Designing a minibinder for a Desulfobotulus DUF45 protein

A tyrosine on one of the target's strands lies at the heart of this site, with side chains from the binder's strands and a loop gathered around it. The target is a DUF45 domain-containing protein from Desulfobotulus, possibly just one domain of it, and the binder has 65 residues. Every structure here, and every gain, loss or tie, is computed rather than measured.

Target sequence: MKLCEGTVFFSGEMLEVLDMALPVAEESVAGFYKMSTSGWGRLRYDVKTAKDLFDHEHAGHAYAQVLRYVGIPWQRSTQASVFTAYRICLQDGSILRCLRENRQISELPFLVYILVHELVHVVRFSRHLQLFEASSEVRMQEEKKVQEVTDRIASEIMVSGMDLVRSFFYDNGGSGLDVF

Starting binder: RKPDVLTVAKPGAKDPDDVATVKVLDSEDIFPEYPGTVFFYPDSGDAELIQLAIEAVRKWMAERQ

In silico complex, binder last:
């Protein structure tokens, strides 16, 4: 299969769909993990699309990936603690290609499903349930678990077209969700 | 302009798994919502290498004061 041949960015319309998708995904994942608003607010993550990604944040065949960054504050008078922040790196080209090739799949439920998958990773990373240097076998088992949780969450999301997205990922064994 | 890249190694490093490359990024470039912060992306999950990376980045920061 030929990977993304050039940099393709979401349109303004697609960015508006993303703006609608993200709160749905966030509320659904927070609800599944029974997290309070303050508990969710302590997660340090953002979501970026291809136009705002650095070269190392691109993953040619996947729809998205989560990267972990370590932050060190400048402090003149005290030793500041290091902290972790995550980036959900959406791969616009792969997403748009999939939507073009599968016209039965609607943009909104597709983005919601992808974002749920990445947010489940963020929660599991933040709780140390997902090992950074895990063996390939352990990574495969973790991805299997994340995909099971993703589908369970998605089954309760009342967005038109979600059933088709769930069937699409079920039929292809979660292809494009796994970046490990 | 490419980011600064640091290399850290365990004492007595004998193979590639004992070495890590660290890409250093300013918050204004990578995470504007966390101002006054230097970020790095470790290419290893090894705890000792990550700790060595933190020390190297702190030294890098001190040299730029």
């Amino acid at each position: 299969m030929k990977l993304c041949e050039g940099t393709v960015f979401f349109s303004g319309e697609m960015l508006e769909v993303l703006d609608m998708a993200l709160p749905v995904a966030e509320e659904s994942v927070a609800g599944f993990y029974k997290m309070s608003t303050s508990g969710w607010g302590r997660l340090r993550y953002d979501v970026k699309t291809a136009k705002d990604l650095f070269d190392h944040e691109h993953a040619g065949h996947a729809y998205a990936q989560v990267l972990r960054y370590v932050g060190i504050p400048w402090q003149r008078s005290t030793q500041a603690s290091v902290f972790t922040a995550y980036r959900i790196c959406l791969q616009d080209g792969s997403i748009l290609r999939c939507l073009r090739e599968n016209r039965q799949i609607s943009e909104l439920p597709f983005l919601v499903y992808i974002l749920v998958h990445e947010l489940v990773h963020v929660v599991r990373f933040s709780r140390h349930l997902q090992l950074f240097e895990a063996s390939s076998e352990v990574r495969m088992q973790e991805e299997k678990k994340v995909q099971e949780v993703t589908d369970r969450i998605a089954s309760e999301i009342m967005v038109s077209g979600m059933d088709l997205v769930r069937s699409f990922f079920y039929d292809n064994g979660g292809s494009g969700l796994d970046v490990f | 302009r490419k980011p600064d890249v640091l290399t850290v190694a365990k004492p007595g490093a004998k193979d590639p798994d004992d070495v890590a490359t660290v890409k250093v990024l300013d918050s204004e470039d990578i995470f504007p919502e966390y101002p006054g912060t230097v970020f790095f992306y470790p290419d290893s999950g090894d705890a000792e290498l990550i700790q060595l990376a933190i020390e190297a980045v702190r030294k890098w920061m001190a040299e730029r004061q």

The central tyrosine is the target's Y69. Binder residues 36 to 41 run alongside it and the stretch that follows, making backbone hydrogen bonds to the target's V70, I72 and W74, while the binder's helix rests on I72, W74 and V82. Each design makes one substitution in the template, meaning the best binder so far.

Binder A62, in the helix, has no steady contact with the target. Is the A62E design predicted to be a poorer binder than the template? No, an equivalent one. The glutamate finds no lasting partner either, which probably explains why the added charge matters so little. The starting binder remains the template.

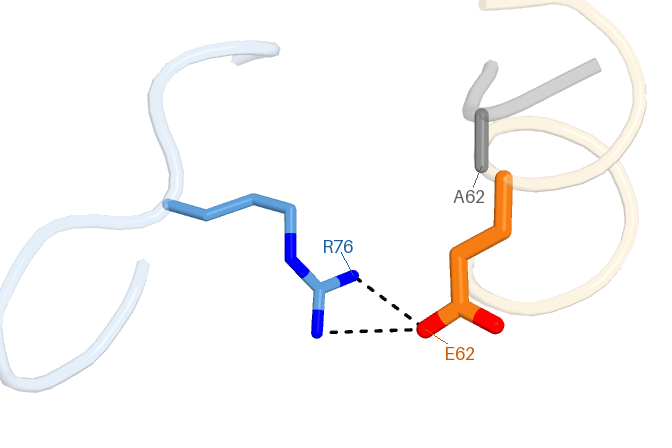
A62E near the target's R76, with the old side chain in gray, the new one in orange and target residues in blue. These views use one predicted model apiece and draw its polar contacts as dashes; only those that persist from model to model count as bonds in the text.

Binder Y41, on the third strand, lies against the target's H56, L67 and Y69. Does Y41F push the predicted affinity up or down? Neither way, it seems. Phenylalanine keeps the same neighbors, suggesting that the hydroxyl is dispensable. A hydrogen bond from binder R58 to the backbone of target A80 also disappears, at no evident cost. The template keeps Y41.

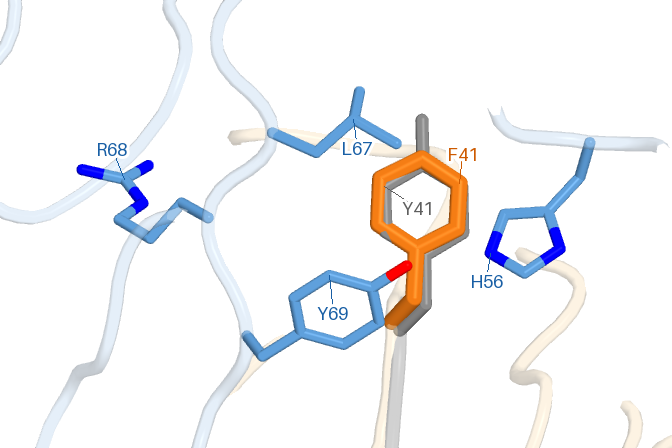
Y41F with the target's H56, L67, R68 and Y69.

Binder D29, in a loop, only grazes the target's F54. In the model, does D29Y tighten or loosen the complex? Neither; it is about as tight as before. The tyrosine does settle against F54, but this extra contact is apparently too little to matter, and it is not carried forward.

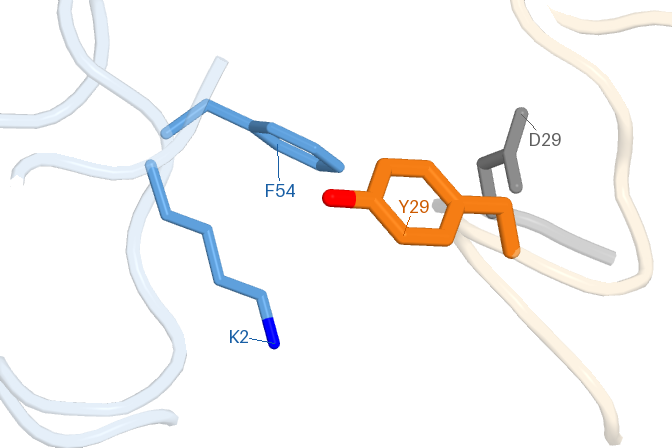
D29Y with the target's K2 and F54.

Binder F40, on the third strand, forms a backbone hydrogen bond with the target's V70 and rests against V70 and I72. With F40D swapped in, is the binder expected to hold on any differently? Yes, its predicted hold is far weaker. The binder shifts position, and the aspartate touches Y69 instead. The backbone bond to V70 is lost, as is the one from binder G36 to target W74, and new contacts elsewhere do not compensate. A charged group is probably poorly tolerated beside these nonpolar side chains, and it seems to upset the strand pairing. F40 stays.

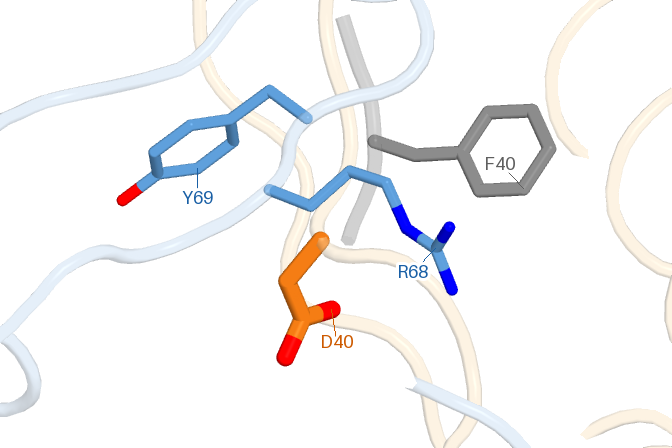
F40D with the target's R68 and Y69, the old binder laid onto the new pose.

The binder's D46, in a loop, sits near the target's E133, another negative charge. Should the D46N design bind worse than the template, according to the prediction? No, about the same. Asparagine removes the like-charge pairing and only brushes E133, so the repulsion was probably mild. The template is unchanged.

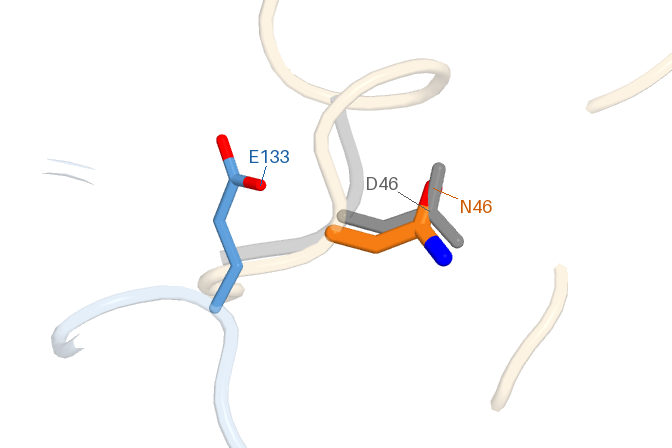
Binder substitution D46N with the target's E133.

Binder F31, in a loop, nestles among the target's D46, Y69, A85 and R87. Suppose someone swaps in F31Y: is that a predicted upgrade for binding? No, a downgrade. Tyrosine keeps those contacts and adds a hydrogen bond to the backbone of target Y86, while binder K23 meets target H56. The contacts alone do not explain the loss. Perhaps the new bond fails to repay the cost of taking a polar hydroxyl out of water. The template keeps F31.

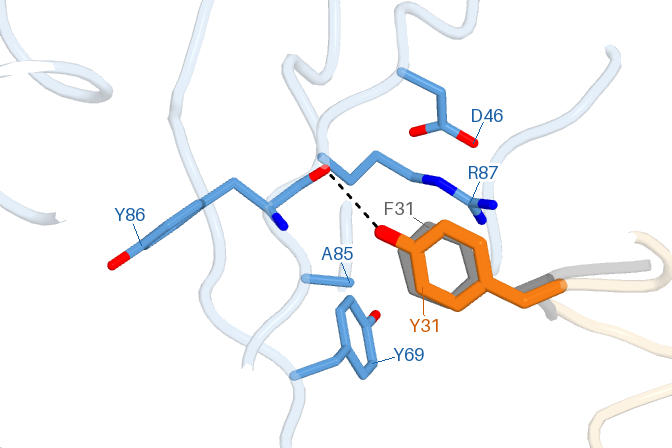
F31Y with the target's D46, Y69, A85, Y86 and R87.

Binder E33, in the same loop, carries its negative charge close to the target's D46. Does E33D make a poorer binder in the model? No, a comparable one. The shorter side chain has no steady target contact, but binder F39 also loses touch with target V70, and binder R58 drops its bond to target A80. Any relief from repulsion may be small or offset by these losses, and E33 stays.

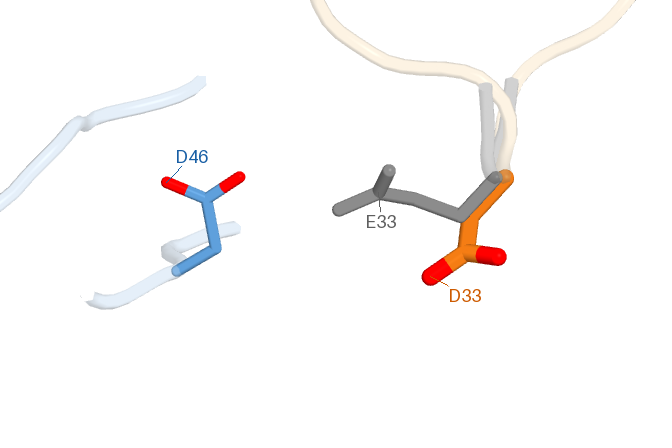
E33D with the target's D46.

Binder Q65, the last residue of the chain, leans on the target's W74. Which way does Q65R move the computed affinity? Neither up nor down to any clear degree. The arginine gives up W74 and only skims target R76, while binder K23 picks up target H56. The contact at the chain's tip seems to contribute little, and the substitution is set aside.

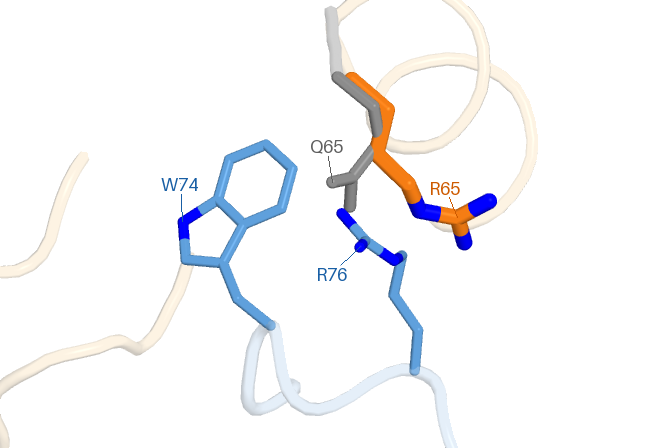
Q65R with the target's W74 and R76.

Binder I30, in a loop, touches the target's F54, Y69 and R87 and makes a backbone hydrogen bond to R87. Is the modelled complex tighter or looser with I30L? It is essentially unchanged. Leucine preserves all of this, so either of these similarly sized nonpolar residues appears to fit. Added contacts from binder R1 to target F54 and from binder F31 to target Y86 bring no clear benefit. I30 remains.

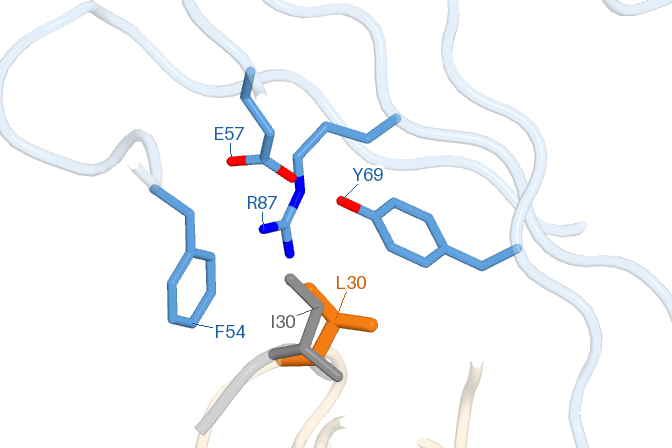
I30L with the target's F54, E57, Y69 and R87.

Binder Y34, further along that loop, lies against the target's R44 and F83. Does Y34F change the binder's predicted grip? Not really. Phenylalanine meets the same residues, and binder K23 again reaches target H56. The ring seems able to make these contacts without its hydroxyl. The template keeps Y34.

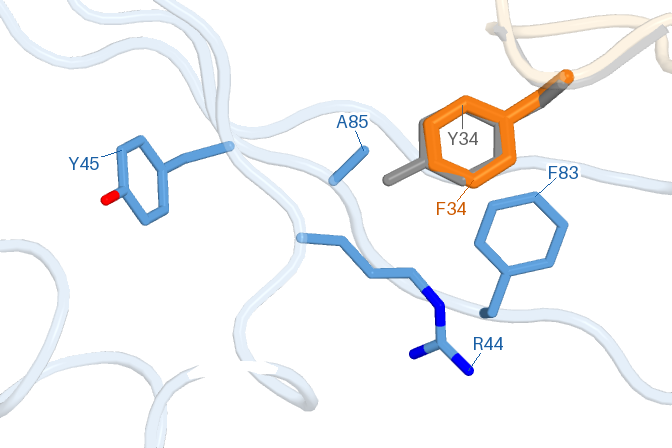
Y34F with the target's R44, Y45, F83 and A85.

Binder R64, at the end of the helix, makes only glancing contact with the target's W74. Should we expect the R64S design to bind worse than the template? No, the prediction is about the same. Serine is just as marginal against W74, suggesting that neither the length nor the charge of arginine is needed here. The template stands.

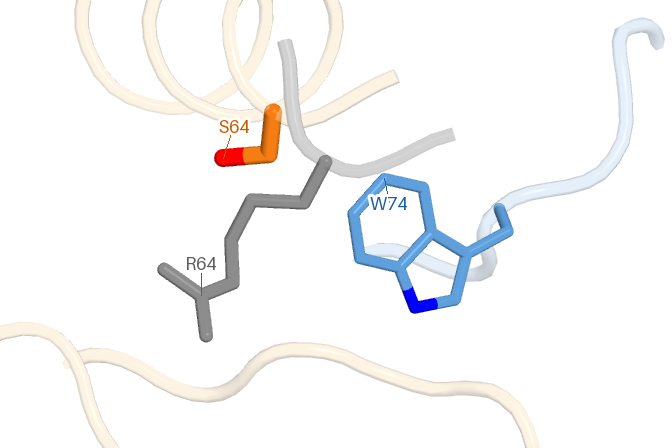
R64S with the target's W74.

Binder V5, on the first strand, makes no lasting contact with the target. Would V5I be an upgrade for predicted binding? No, more of a wash. Isoleucine also stays clear of the target, and like valine it is branched and well suited to a strand, so there is little reason for a change. V5 is retained.

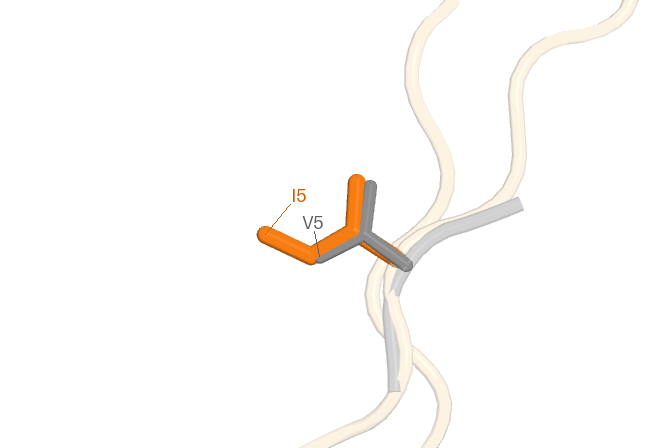
V5I, with no target residue close enough to be drawn.

Binder L25, on the second strand, rests on the target's Y69. Is the L25Y design a poorer binder by prediction? No, it is a better one. The tyrosine keeps Y69 and also reaches target F54, and its broad ring plausibly covers this aromatic patch more fully than leucine can. The gain comes even though binder Y34 loses contact with target F83, and binder F39 with target V70. This design becomes the template.

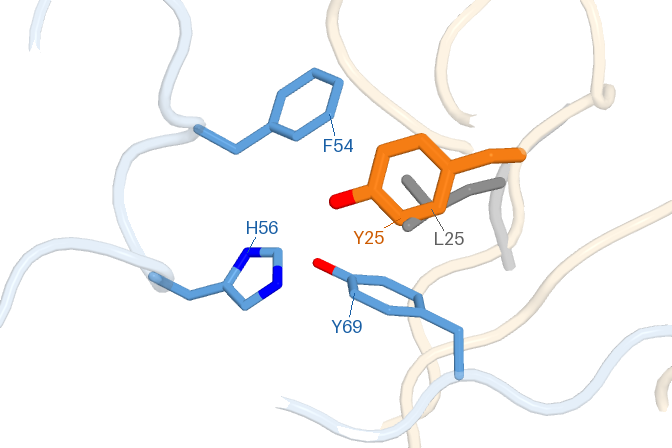
L25Y with the target's F54, H56 and Y69.

In the new template, binder F31 touches the target's D46, Y69, A85, Y86 and R87. Does F31D send the predicted affinity up or down? Down, by a large margin. The ring's packing vanishes, leaving a negative charge near target D46. A new hydrogen bond from binder Y25 to target H56 and the return of binder Y34 to target F83 do not rescue it. Together with F31Y, this suggests that the spot prefers a wholly nonpolar ring. F31 stays.

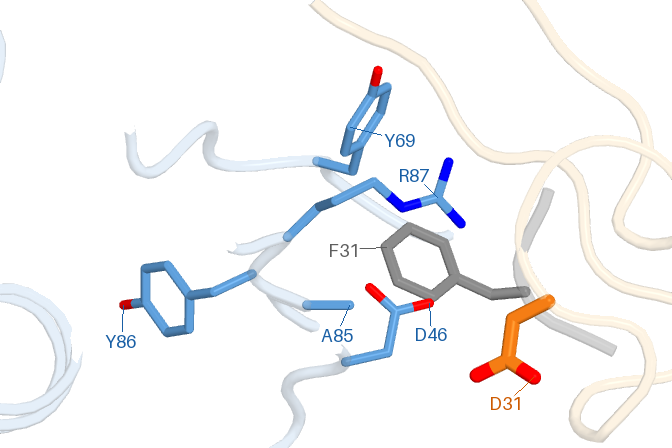
F31D with the target's D46, Y69, A85, Y86 and R87.

Binder F39, on the third strand, lies over the target's G71 and F83. Does F39S tighten or loosen the computed complex? It loosens it greatly. Serine hardly reaches target V70 and G71 and no longer meets F83, and binder T37 loses G71 too. Here also binder Y25 bonds to target H56 and binder Y34 regains F83, without making up the loss. Glycine has no side chain, so a large ring probably fills space above G71 that serine leaves empty. The template keeps F39.

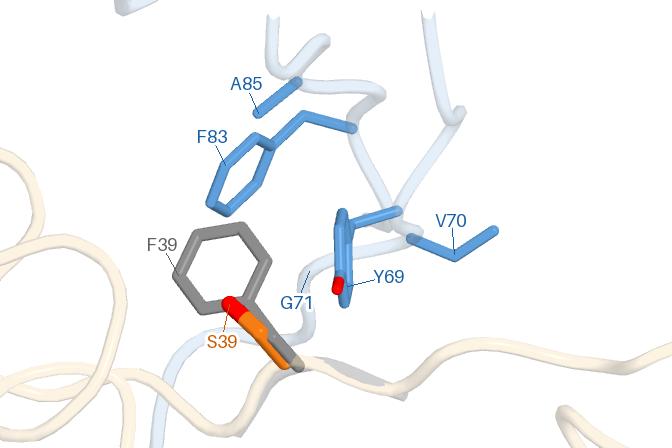
F39S with the target's Y69, V70, G71, F83 and A85.

Binder F40 still contacts the target's V70 and I72 and shares a backbone hydrogen bond with V70. If we swap in F40M, does the modelled binder hold on any differently? Yes, it holds on better. Methionine keeps both the bond and the packing with V70 but lets go of I72, while binder Y34 returns to target F83. These contacts do not clearly account for the gain. Unlike aspartate, methionine is nonpolar, and its flexibility may let the paired strands settle more comfortably than a rigid ring does. The substitution is carried forward.

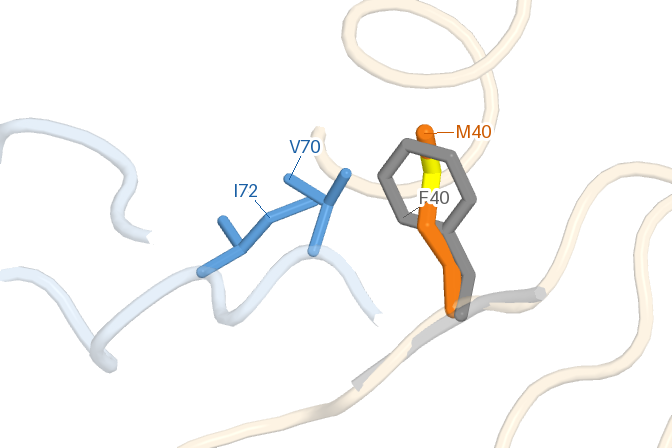
F40M with the target's V70 and I72.

The best design overall combines L25Y and F40M. It is predicted to bind far better than the starting binder, and its interface is modelled with confidence, with binder K23 and Y25 both touching target H56.

Final binder: RKPDVLTVAKPGAKDPDDVATVKVYDSEDIFPEYPGTVFMYPDSGDAELIQLAIEAVRKWMAERQ

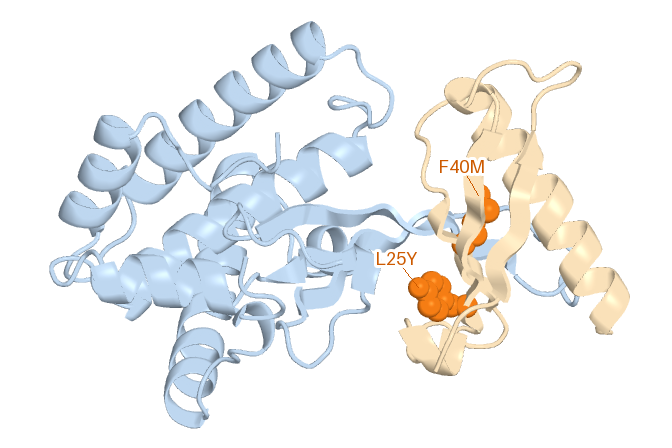
The whole final complex, with the target in pale blue, the binder in pale orange and the side chains that differ from the start as orange spheres.

So what does this target want from a binder? The predictions favor backbone pairing from binder positions 36, 38 and 40 to the target's W74, I72 and V70, flanked by nonpolar and aromatic side chains. They favor phenylalanine at 31, among the target's Y69, A85 and R87, and at 39, over its G71 and F83. Tyrosine does better than leucine at 25, where it spans the target's F54, H56 and Y69, and methionine does better than phenylalanine at 40. Isoleucine or leucine serves at 30, and either tyrosine or phenylalanine at 34 and 41. The helix contacts from binder I54, V57, R58 and M61 persist, though those positions are untested.

The predictions argue against aspartate at binder positions 31 and 40, serine at 39, and even an added hydroxyl at 31. They show little to gain from the changes tried at the end of the chain, or from easing the like-charge pairings at binder positions 33 and 46.